User: The target is oxalate decarboxylase OxdC from Planctomycetota.

Target sequence: MSEYFVDKSGCKAQEIFPGIQIRTAAAQKMMLSWVDCEPGAIVELHSHPHEQVGVVIGGRARFIIGDEERVLQPGDLYRIPGGVPHKVIALDDGAQALDIFYPIREEYL

Starting minibinder: SLEGETPDQQLRYLLMAREAMGQDHRRVEAQLAAVKGSPRKRRQLEEQMRWVQEQQRETAAAMAEWRRRN

Modelled complex:
């Protein structure tokens, strides 16, 4: 295992909702999370204390964050302050995203 | 953010927050019921539940205040 480089294939896959898989890697204070969403899969409405930022890297998804909503595509960025409710609906192409959490989400270790 | 939003926009956000925290509560409650032989995981889940319950109290208070003003 490399000290500084993270191979996605070396990360444990976890299904957190039906059709939603994550692969995580923790640094000292922050956590990387690759998210792979099957077409039509839903990250159900939820919240958490961790601040989350991210980028869509494949496909398309409808993001509902607080009282705002937008369909995002590759290259589009988002930021979710701690405690803000959010939901994500992957569209017909499915979706892939890279999230970063601060602090580390211990439940994903 | 609730700054500068109309009363209707504020209520919509609060209702969404209440629903999200209700779903969070049920999820963490189920995970606590299923945890076995892991004191660390139990402590993590208990901390998560405390946070969810505090958020639920804060949201309820904000909804009560919204109702007094509107």
């Amino acid at each position: 295992m490399s000290e500084y480089f993270v191979d996605k294939s070396g990360c444990k896959a976890q299904e957190i909702f039906p059709g939603i898989q994550i692969r995580t890697a923790a640094a000292q204070k922050m956590m990387l999370s690759w998210v792979d969403c099957e077409p039509g899969a839903i990250v159900e409405l939820h919240s958490h204390p961790h601040e989350q930022v991210g980028v869509v890297i494949g496909g398309r998804a409808r993001f509902i964050i607080g009282d705002e909503e937008r369909v995002l595509q590759p290259g589009d960025l988002y930021r979710i302050p701690g405690g803000v409710p959010h939901k994500v609906i992957a569209l017909d192409d499915g979706a892939q995203a890279l999230d970063i959490f601060y602090p580390i989400r211990e439940e994903y270790l | 953010s609730l700054e500068g939003e109309t009363p209707d926009q504020q209520l919509r956000y609060l209702l969404m927050a209440r629903e999200a925290m209700g779903q969070d509560h049920r999820r963490v409650e189920a995970q606590l019921a299923a945890v076995k032989g892991s004191p660390r995981k139990r402590r993590q889940l208990e901390e998560q539940m405390r946070w969810v319950q505090e958020q639920q109290r804060e949201t309820a208070a904000a909804m009560a205040e919204w109702r007094r003003r509107n």

All structures and binding changes here are computed predictions, not measurements.

Does Q23N improve binding, or is it a liability?

Advisor: It greatly improves predicted binding and becomes the running best. Q23, on the binder's first helix, only grazes target E44 and L45. The shorter asparagine rests against E44 and hydrogen-bonds to the L45 backbone, so its amide seems better placed.

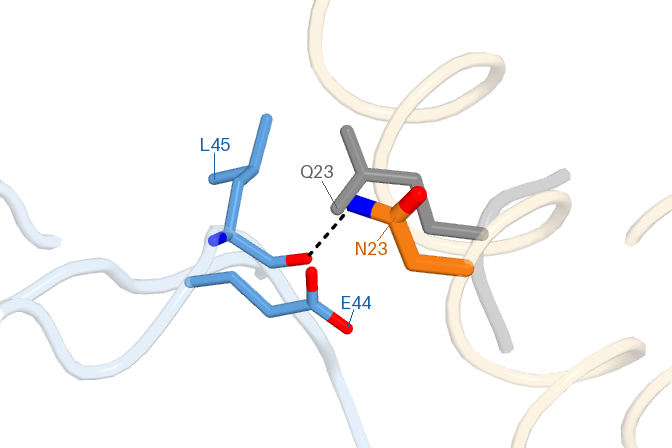
Q23N beside target E44 and L45, with the old side chain gray, the new one orange and target residues blue. The close-ups each come from a single predicted structure, whose polar contacts are dashed; only those that persist from model to model count as bonds in the text.

User: Would A20L/D24H tighten or loosen the grip on the target?

Advisor: Loosen it sharply, the prediction says. In the running best, first-helix A20 nestles against target L45, H46 and P85, while binder D24 hydrogen-bonds to target S47. The variant cannot be placed reliably. Crowding or lost hydrogen bonds could be responsible.

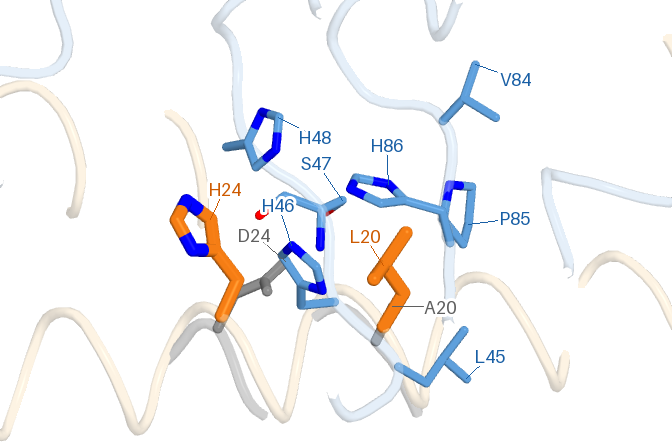
A20L/D24H overlaid on the earlier pose, near target L45, H46, S47 and P85.

User: Verdict on M21L?

Advisor: Predicted to be beneficial, so it is kept. Both side chains at this first-helix position only brush target S47, leaving the gain unexplained by contacts.

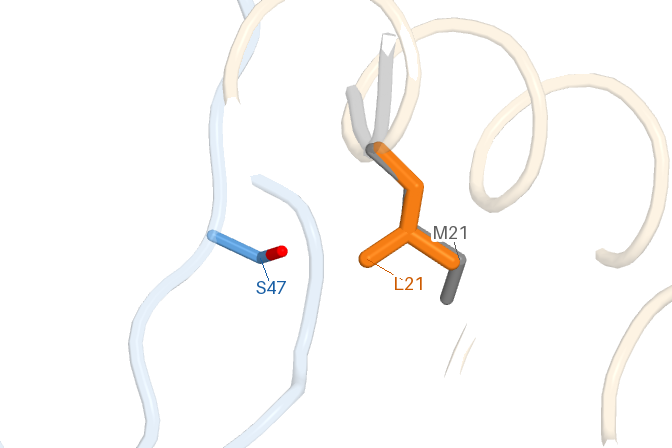
M21L beside target S47.

User: Does E5K/M16L help binding or hurt it?

Advisor: It helps predicted binding, and both changes carry forward. In the binder's opening loop, lysine replaces a like-charge pairing with target D67 by a salt bridge. First-helix L16 keeps methionine's contact with target L45 but not G66 or P85. Binder R12 also engages target D67 and E69, while the second helix loses contacts with target E106 and E107. The charge reversal plausibly helps, though neither change is isolated.

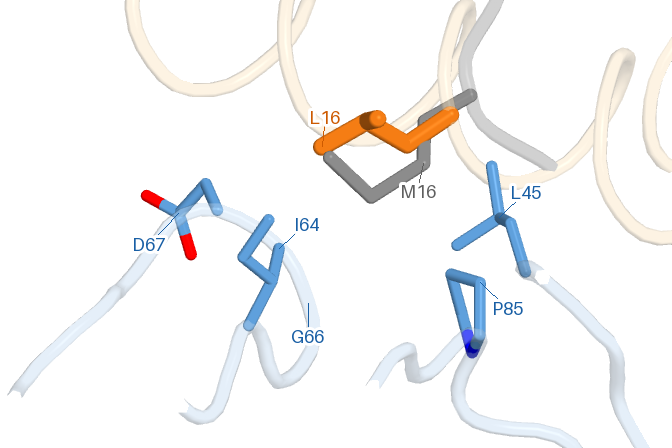
M16L near target L45, G66, D67 and P85.

User: Would W51V strengthen or weaken the hold?

Advisor: Weaken it greatly, as modelled. Second-helix W51 lies across target S47, H48, P49 and G83. Valine makes no lasting contact, probably because it cannot span the surface that the broad ring covers.

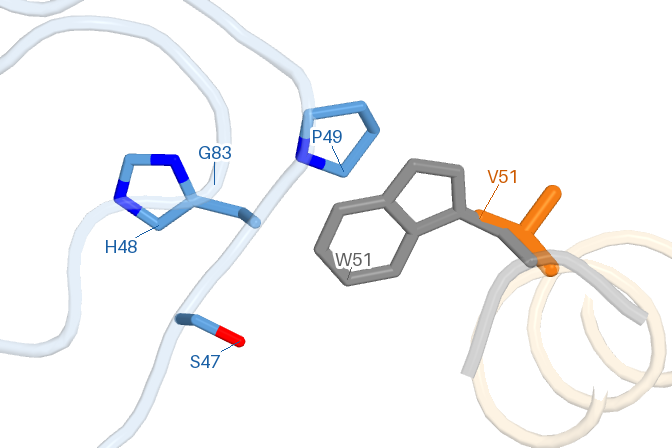
W51V with target S47, H48, P49 and G83.

User: Your verdict on R69Q?

Advisor: Neutral in the prediction, so R69 stays. Neither residue, at the end of the second helix, steadily touches the target.

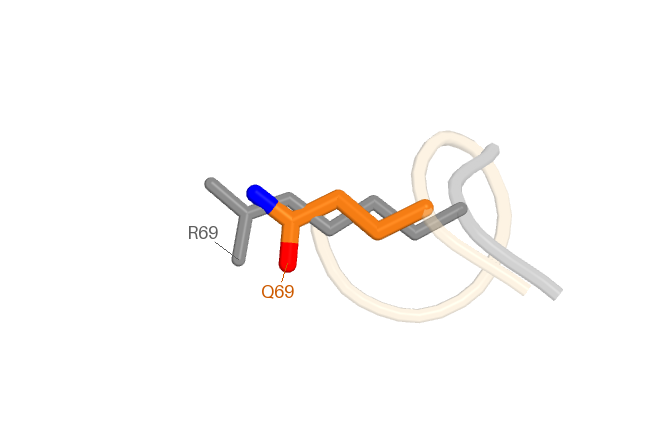
R69Q, with no target residue close enough to draw.

User: Is Q53E an improvement or a liability?

Advisor: Neither; computed binding is about the same, and Q53 stays. This second-helix position has no stable target contact with or without the charge.

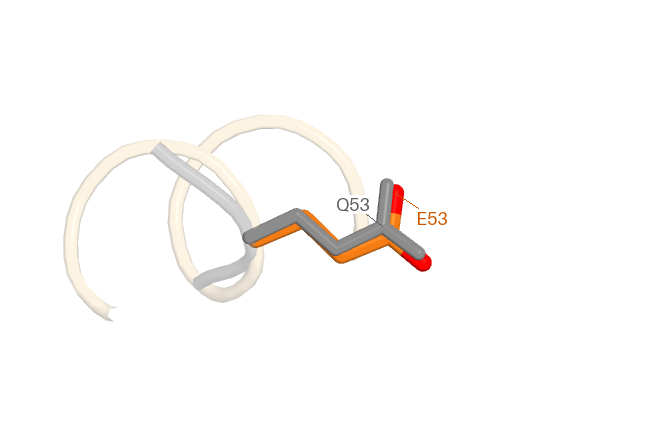
Q53E, with no target residue within drawing range.

User: Would K5R tighten or loosen the grip?

Advisor: Neither is expected, so K5 remains. Arginine preserves the loop's salt bridge to target D67, suggesting that either positive residue serves. Binder R12 loses its bridge to target E69, and binder L16 its contact with target L45, without evident net cost.

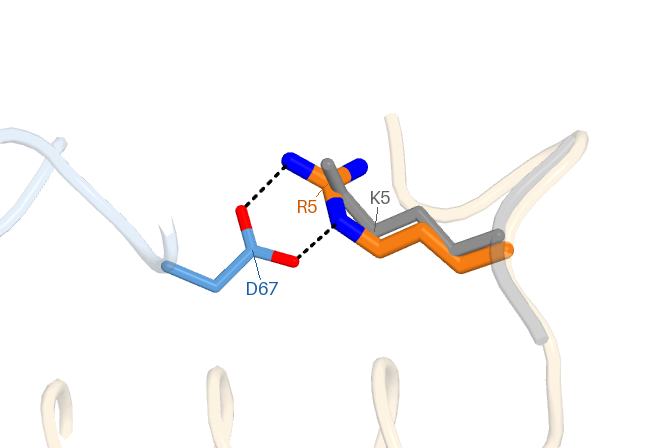
K5R beside target D67.

User: Verdict on R12Y/E19A?

Advisor: Predicted to be detrimental. On the first helix, tyrosine still touches target D67 but gives up arginine's hydrogen bond to that residue's backbone and its salt bridge to target E69. Alanine hardly reaches target L45, where E19 rests in the running best. Either loss could matter.

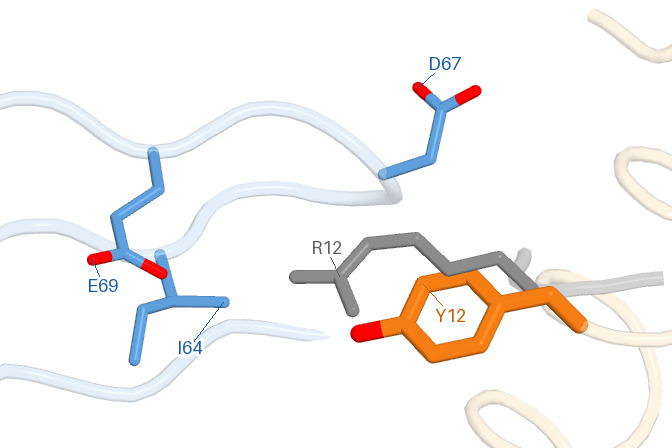
R12Y near target I64, D67 and E69.

User: Does R12L/N23L improve binding or set it back?

Advisor: It sets predicted binding back. Leucine side chains cannot hydrogen-bond, so binder position 12 loses its polar links to target D67 and E69, and position 23 its bond to the target L45 backbone. Binder R27 picks up that backbone, apparently without making up the difference. The two changes' shares are unresolved.

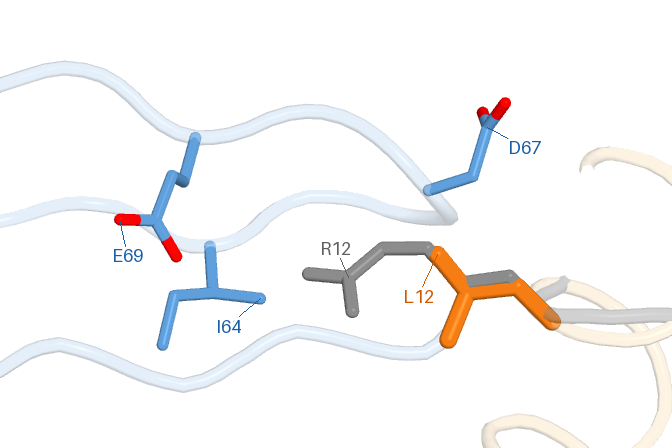
R12L near target I64, D67 and E69.

User: Would Q44Y make the grip tighter or looser?

Advisor: Tighter, by prediction, and it joins the running best. Second-helix Q44 scarcely reaches target E106. Tyrosine lies against target E106 and E107 and hydrogen-bonds to target H50, E107 and the E106 backbone. A long ring with a polar tip seems to suit this patch by offering both packing and hydrogen bonding.

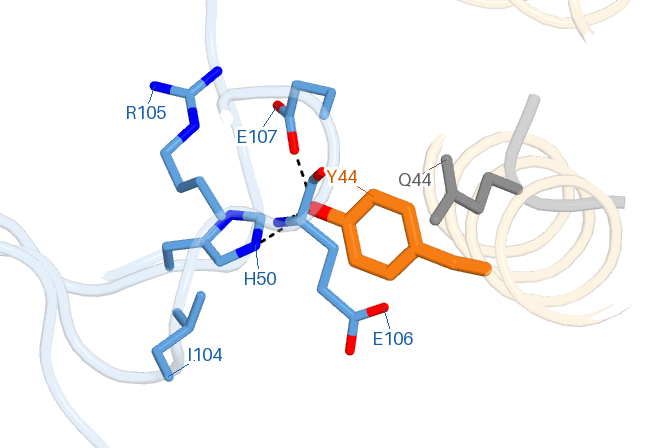
Q44Y among target H50, E106 and E107.

User: What is the verdict on A20L alone?

Advisor: Strongly detrimental in the prediction, with no reliable bound arrangement. Alanine's snug fit against target L45, H46 and P85 probably leaves no room for leucine. This change could account for the A20L/D24H result by itself, leaving the effect of D24H unknown.

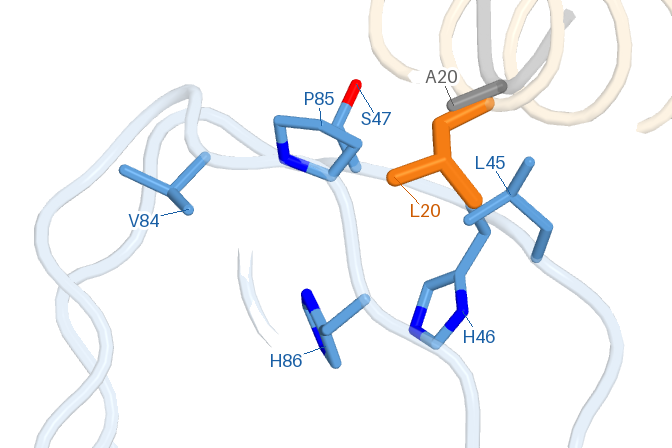
A20L overlaid on the earlier pose, near target L45, H46 and P85.

User: Does E19F/D24S improve binding, or is it a liability?

Advisor: It's a predicted liability. Binder F19 touches target L45, as glutamate does. Binder S24 keeps the hydrogen bond to the target S47 backbone, but loses aspartate's second bond to S47 and its packing against target H46 and S47. That thinner attachment may explain the decline, though E19F could contribute.

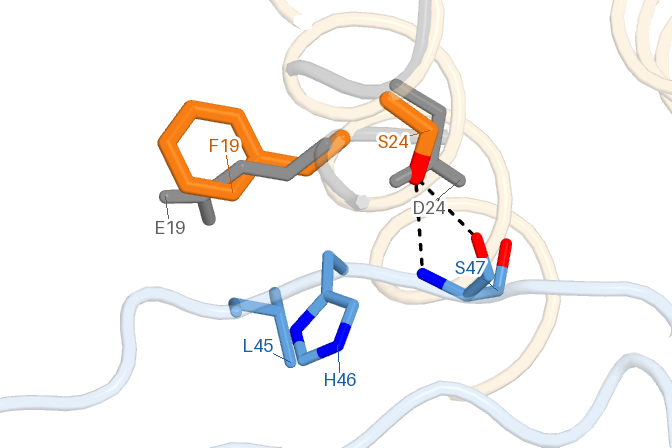
E19F/D24S with target L45, H46 and S47.

User: Would Q9E/Q31M tighten or loosen the hold?

Advisor: Neither, as modelled, and the pair is not kept. On the first helix, position 9 loses a glancing contact with target D67, while M31 settles against target E107, which glutamine only skims. A few contacts elsewhere drop away, so gains and losses may cancel.

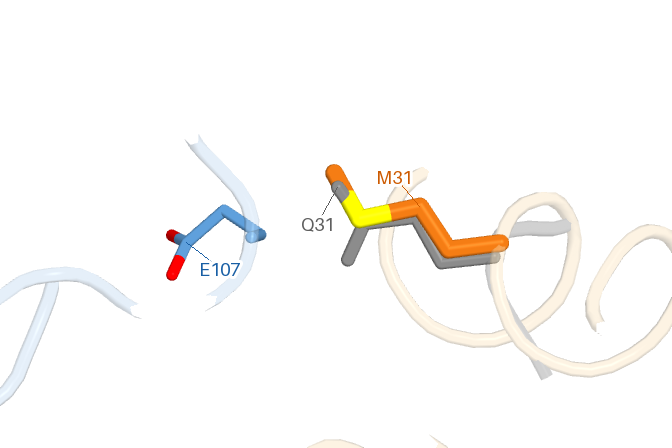
Q31M beside target E107.

User: Verdict on Q48R?

Advisor: Computed to be neutral, so Q48 stays. Arginine keeps this second-helix position against target P49, adds contact with target H50 and forms a salt bridge to target E107. It also approaches the positive target R105, which may offset those gains.

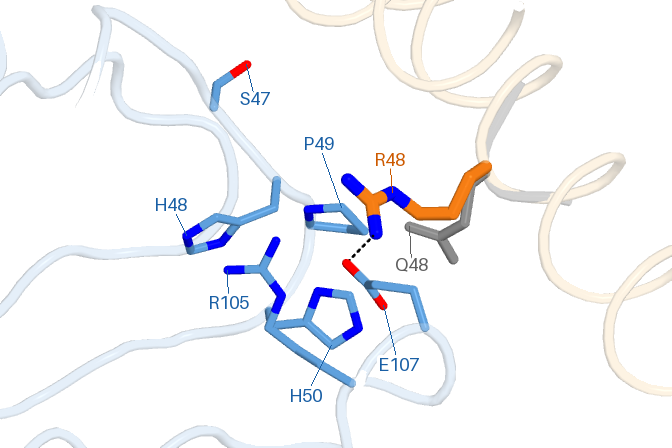
Q48R among target P49, H50, R105 and E107.

User: Does K5H/W51E help binding or hurt it?

Advisor: It hurts predicted binding severely. Binder H5 has a hydrogen bond to target D67 in place of the salt bridge, and binder E51 loses tryptophan's whole footprint around target P49. Given W51V, the missing ring is probably the main cause.

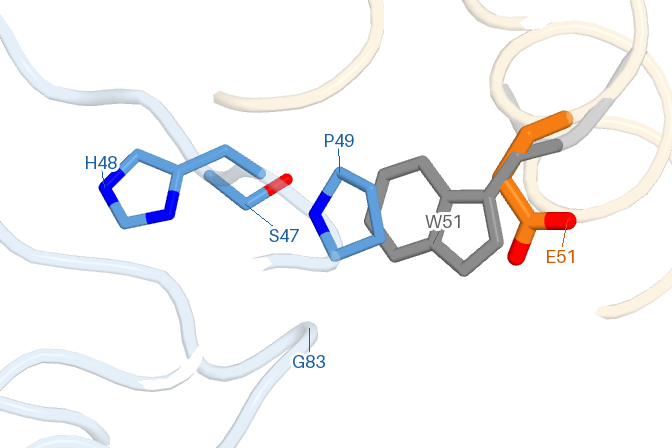
W51E with target S47, H48, P49 and G83.

User: Which design is best overall, and what does this target want from a binder?

Advisor: The best carries E5K/M16L/M21L/Q23N/Q44Y and is predicted to bind far better than the start, with a confidently modelled interface.

Its sequence: SLEGKTPDQQLRYLLLAREALGNDHRRVEAQLAAVKGSPRKRRYLEEQMRWVQEQQRETAAAMAEWRRRN

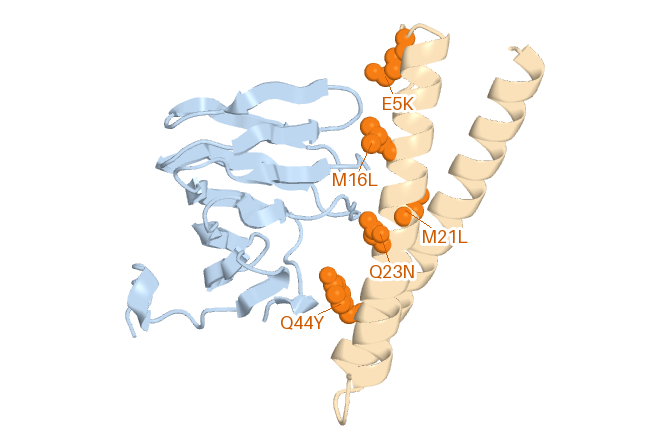
The final complex, with the target pale blue, the binder pale orange and side chains that differ from the start as orange spheres.

The predictions favor a binder that fits closely along the target's L45 to H50 loop. On the binder, that means a small alanine at 20, a broad tryptophan at 51 and an asparagine at 23 to bond to the target backbone. Binder D24 and its hydrogen bonds also look worth keeping, although that evidence comes only from paired changes.

Around this core, they favor lysine or arginine at binder position 5 and arginine at 12, facing the target's acidic D67 and E69, again largely on paired evidence. Tyrosine at binder position 44 suits target H50, E106 and E107, and leucine at 21 is preferred for reasons the contacts don't reveal.

They argue most strongly against adding bulk at binder position 20 or removing the ring at 51, and they caution against trading the polar links at 12 and 23 for hydrophobic side chains. Changes away from the interface bring no predicted gain here, nor does an extra salt bridge that also puts a positive charge near target R105.